How can an antibody hold a surface where acids, lysines and exposed backbone lie interspersed with aromatic rings and small hydrophobic patches? Every polar group it covers gives up water and needs a partner in return. That was the problem posed by this site on a bacterial glycine cleavage system H protein.

The target sequence was: MSNVPADLRYAKSHEWLKLEADGTATIGITDYAQSSLGDITYVQLPKVGAALKAGETFGVVESVKAASDLYAPAGGTVVAVNAELDSAPDAVNRAPYAEGWMLKLKLANPADANALLNAADYGKLLG

The starting antibody Fv was: VH: EVQLVQSGAEVKKPGASVKVSCKASGFTLTAYTVHWVRQRPGQGLEWIGWIITDRGRTMFDPKFQGKARITVDASISTAYLELSRLRSDDTAVYYCSRNSGDYWGQGTLVTVSS VL: AVVMTQTPLSLPVTLGQPASISCKSSQSYSILDPEIEFNWFQQRPGQSPKRLIYLADDRDSGVPDRFSGSGSGTDFTLKISRVEAEDLGVYYCWQKVGSLPTFGQGTKLEIK

Residues are numbered sequentially along each chain, without an antibody numbering scheme. All the structures and outcomes you will see were computed, and none has been tested experimentally.

At the outset, the heavy chain lay across target Y42, Q44, T57 and E62, while the light chain reached target K12, K65, Y71 and the helix bearing A33. Each mutant was built from the current lead and compared with it.

We begin with light-chain D58S, in CDR-L2, which left the ranking about the same. A salt bridge to target K12 became a hydrogen bond, so a neutral partner apparently sufficed. The starting design remained the lead.

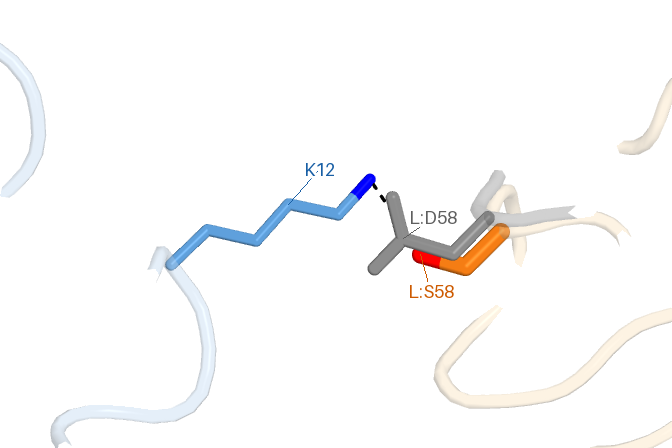
Light-chain D58S beside target K12, with the old side chain gray, the new one orange and target residues blue. Only one of the repeated predictions is pictured each time, with dashes for its possible hydrogen bonds; only those that persist from model to model count as bonds in the text.

Heavy-chain T33H and T53N, in CDR-H1 and CDR-H2, were together predicted to weaken binding. The histidine kept the packing on target V60 and hydrogen-bonded to D69, while the asparagine reached target Y42 and E62. However, heavy-chain R55 lost its salt bridge to E62, and heavy-chain A31 and Y32 lost their hold on target P46 and Q44. The new bonds may not have repaid those losses, and the pair was dropped.

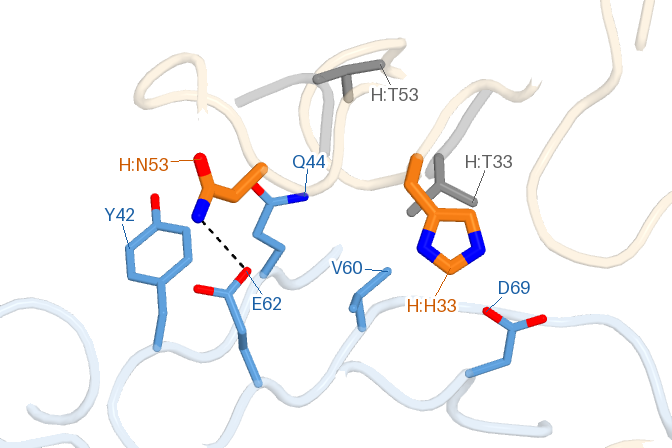
Heavy-chain T33H and T53N with target Y42, Q44, V60, E62 and D69.

Combining heavy-chain Y32F with light-chain D58S made no appreciable difference to the score. Phenylalanine kept the backbone hydrogen bond to target Q44, which needs no ring hydroxyl, and serine again bonded to target K12. Neither was retained.

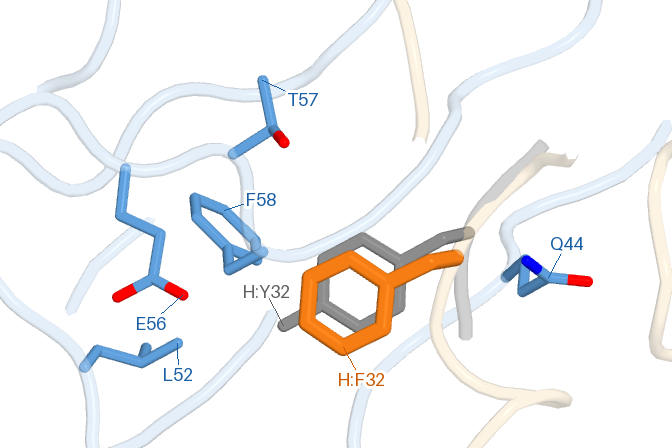
Heavy-chain Y32F near target Q44, E56 and T57.

Light-chain Y54D, a framework mutation, was predicted to destabilize the complex. Tyrosine had packed against target Y71. Aspartate still touched that residue and even added a hydrogen bond, but a small, water-loving carboxylate is probably a poor substitute for a broad ring. The tyrosine stayed.

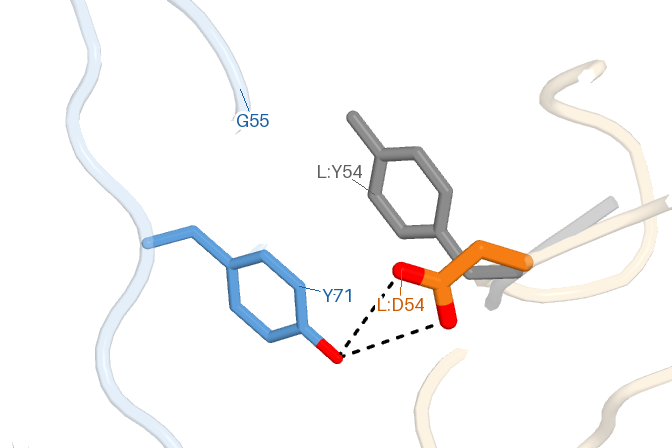
Light-chain Y54D with target G55 and Y71.

With light-chain D57Q, in CDR-L2, predicted binding was essentially unchanged. The salt bridge to target K12 vanished, and glutamine only grazed the lysine. Perhaps light-chain D58 was partner enough, since either aspartate could be replaced alone. The lead kept both.

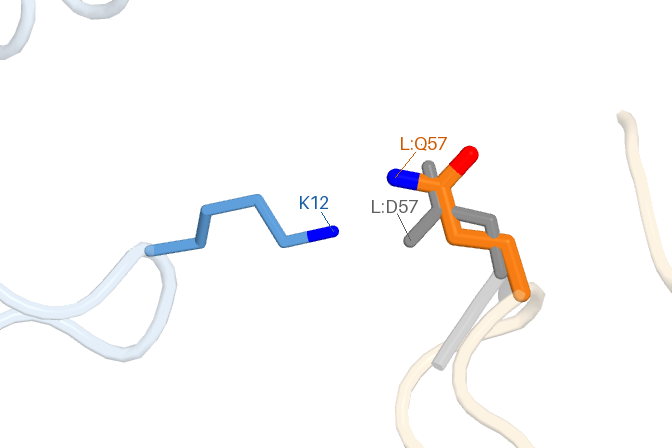
Light-chain D57Q beside target K12.

The mutant carrying heavy-chain R57L and light-chain G98E ranked lower. In CDR-H2, leucine gave up the arginine's salt bridge and packing with target E62. In CDR-L3, glutamate merely brushed target A66. Light-chain S99 gained a bond to the target A67 backbone, but heavy-chain T33 left target V60. The lost ion pair was a plausible cause, though not an isolated one, and both mutations were discarded.

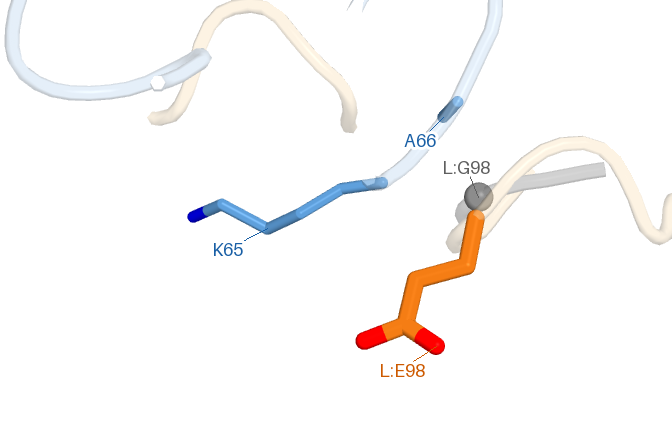
Light-chain G98E near target K65 and A66.

Heavy-chain D54N with heavy-chain D102E was predicted to bind better. In CDR-H2, asparagine preserved the hydrogen bonds to target Y42 and Q44, with less packing on Y42. In CDR-H3, glutamate bonded to target T57 just as aspartate had. Such similar contacts did not explain the gain. This mutant became the current lead.

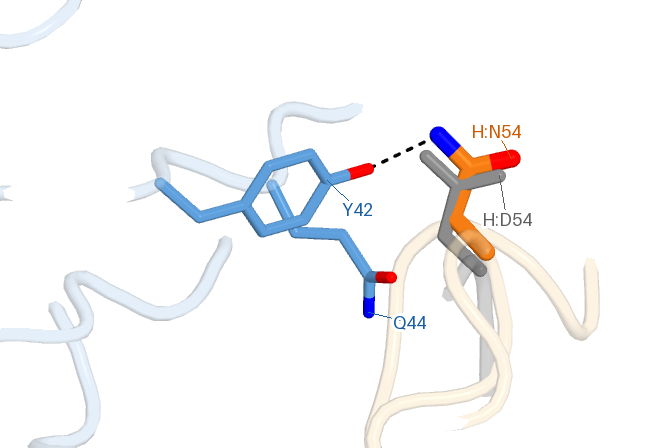
Heavy-chain D54N with target Y42 and Q44.

Light-chain E35Q, in CDR-L1, ranked level with that lead. Glutamine lost the salt bridge to target K65, but still packed on K65 and A66 and found the backbone of target S36. The exchange seemed an even one, and it was not adopted.

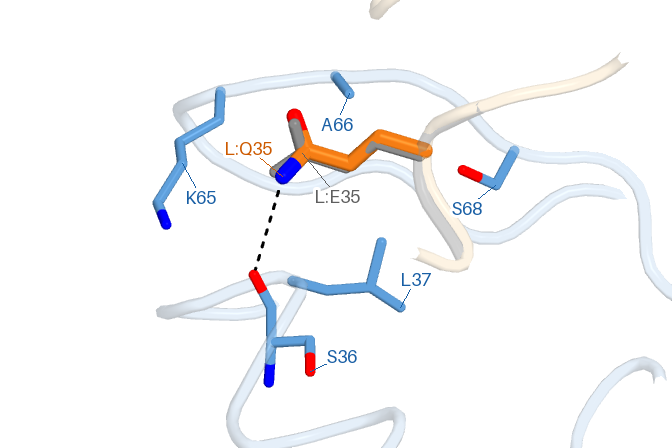
Light-chain E35Q among target S36, K65 and A66.

Next came heavy-chain N54G and light-chain S99I, together predicted to stabilize the complex. Glycine surrendered the hydrogen bond to target Y42 but kept the backbone bond to Q44. In CDR-L3, isoleucine packed on target A66, which serine had hardly reached. Light-chain G98 and heavy-chain Y32 also gained bonds to the backbone of target A67 and T57, respectively, and light-chain E37 stopped pressing on target D69, a fellow acid. Added nonpolar contact and a resettling of the loops could each have helped. Both mutations were carried forward.

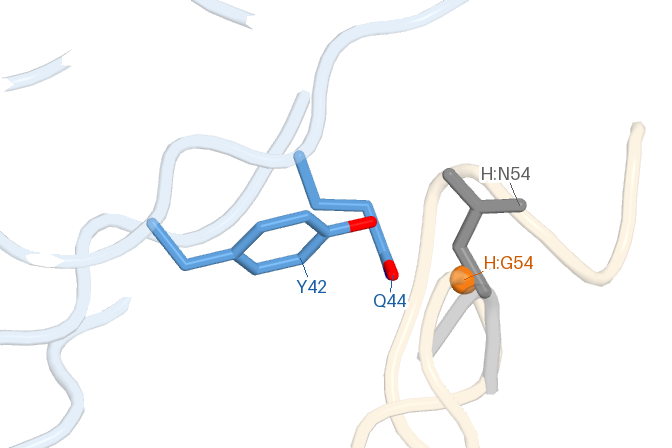
Heavy-chain N54G with target Y42 and Q44.

Heavy-chain Y32H, on its own, was predicted to strengthen binding. Tyrosine had bonded to the backbone of target T57; histidine bonded to its side chain, while keeping the packing there and the backbone bond to Q44. Although heavy-chain T53 lost a bond to Q44, heavy-chain N99 gained contacts with target T57 and D69, and heavy-chain E102 reached the T57 backbone. The smaller polar ring may have let CDR-H3 settle closer. This became the current lead.

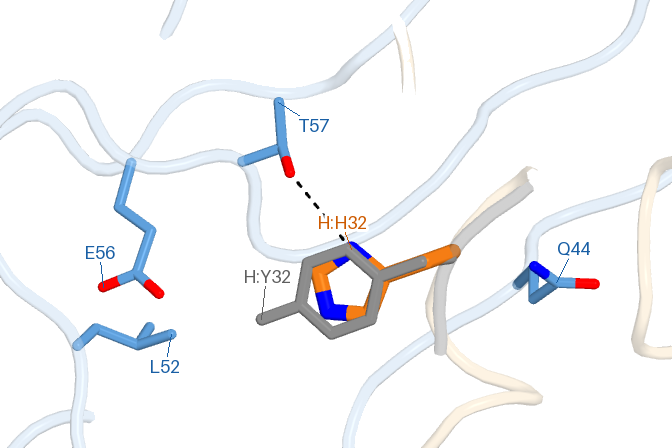
Heavy-chain Y32H with target Q44, E56 and T57.

The pairing of heavy-chain G54D and R55N was inferior by the score. Aspartate restored the hydrogen bond to target Y42, but asparagine abandoned the arginine's salt bridge to target E62. Heavy-chain T30 lost its bond to target Q44, and heavy-chain H32 and N99 lost theirs to T57. Making this loop more negative beside an acid may have unsettled its neighbors. The lead stood.

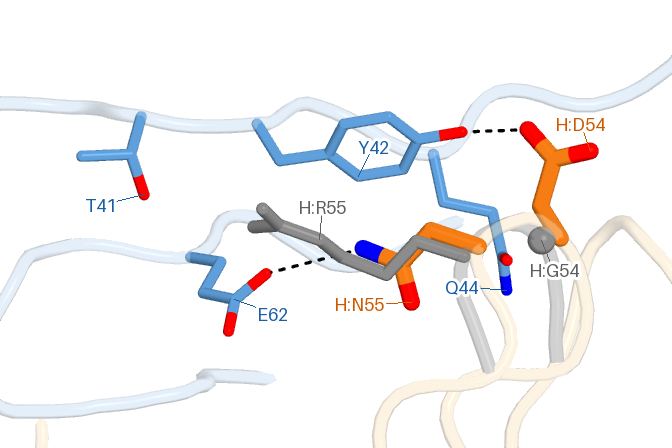
Heavy-chain R55N and G54D with target Y42, Q44 and E62.

For heavy-chain T28D plus R55H, the ranking barely moved. In CDR-H1, aspartate packed on target K47 as threonine had, without forming a salt bridge. Histidine still lay against target Y42 and replaced the ion pair to E62 with a hydrogen bond, suggesting that a donor could stand in for the charge. Neither was kept.

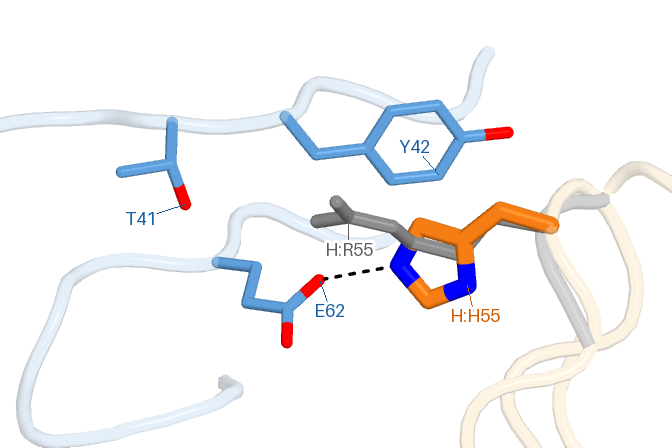
Heavy-chain R55H with target Y42 and E62.

Heavy-chain H32Y and G54N, both returns to earlier residues, were predicted to bind worse as a pair. Asparagine regained the bond to target Y42, but tyrosine kept only the backbone bond to Q44. Heavy-chain N99 lost target D69, and heavy-chain E102 lost the T57 backbone. This agreed with histidine supporting that network, so the lead was retained.

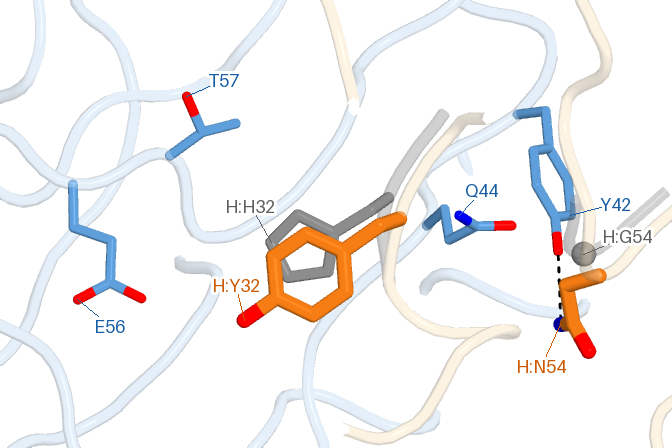
Heavy-chain H32Y and G54N with target Y42, Q44 and T57.

Heavy-chain R55S with light-chain P34S ranked far lower. The heavy-chain serine stayed by target Y42 but lost E62. In CDR-L1, proline had nestled among target H14, A33, S36 and L37, with a backbone bond to S68; its replacement touched only A33. Bonds to target Q44 and T57 also broke, and heavy-chain E102 approached the like charge of target E56. A few new light-chain bonds evidently did not compensate. The blame could not be divided, and both mutations were rejected.

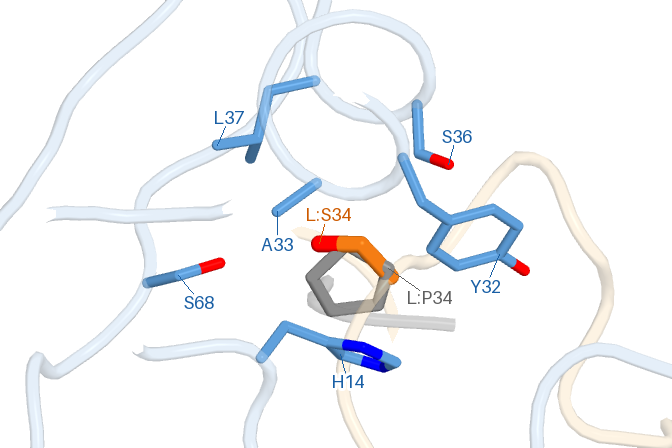
Light-chain P34S with target H14, A33, S36, L37 and S68.

Heavy-chain N99I with light-chain D57F was predicted to weaken binding greatly. Neither new residue held a stable contact, so the asparagine's bonds to target T57 and D69 and the aspartate's salt bridge to K12 all disappeared, although heavy-chain T53 regained Q44. Because that salt bridge had been expendable earlier, suspicion fell on N99I, but the bulky phenylalanine could also have contributed. The lead was unchanged.

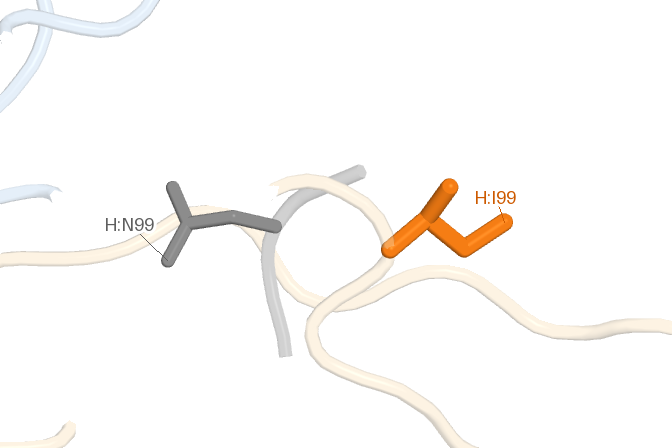
Heavy-chain N99I, with the old binder laid onto the new pose and no target residue close enough to draw.

The best design overall was therefore the lead that carried heavy-chain Y32H, D54G and D102E with light-chain S99I. It ranked far higher than the start, and its interface was predicted with confidence.

Its sequence was: VH: EVQLVQSGAEVKKPGASVKVSCKASGFTLTAHTVHWVRQRPGQGLEWIGWIITGRGRTMFDPKFQGKARITVDASISTAYLELSRLRSDDTAVYYCSRNSGEYWGQGTLVTVSS VL: AVVMTQTPLSLPVTLGQPASISCKSSQSYSILDPEIEFNWFQQRPGQSPKRLIYLADDRDSGVPDRFSGSGSGTDFTLKISRVEAEDLGVYYCWQKVGILPTFGQGTKLEIK

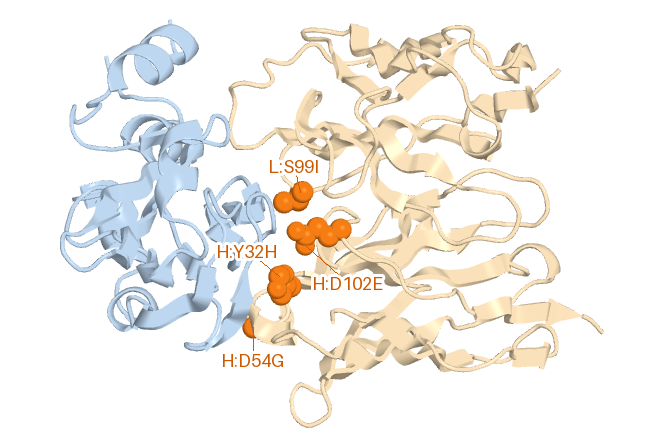
The final complex, with the target pale blue, the binder pale orange and side chains that differ from the start shown as orange spheres.

So what did this target want? Around target T57 and D69, the predictions favored a polar network of heavy-chain H32, N99, S100 and E102, with the histidine best supported because it was tested alone. At target E62 they favored positive or hydrogen-donating partners at heavy-chain 55 and 57. Target Q44 was held through the binder's backbone, so glycine served at heavy-chain 54. On the light chain, they favored an aromatic ring at 54 against target Y71 and, less certainly, proline at 34 against the helix and isoleucine at 99 on target A66. Individual salt bridges to target K12 and K65 looked negotiable. The predictions argued against putting hydrophobic side chains into the polar network, leaving E62 short of partners, or trading snug packing for a small polar group.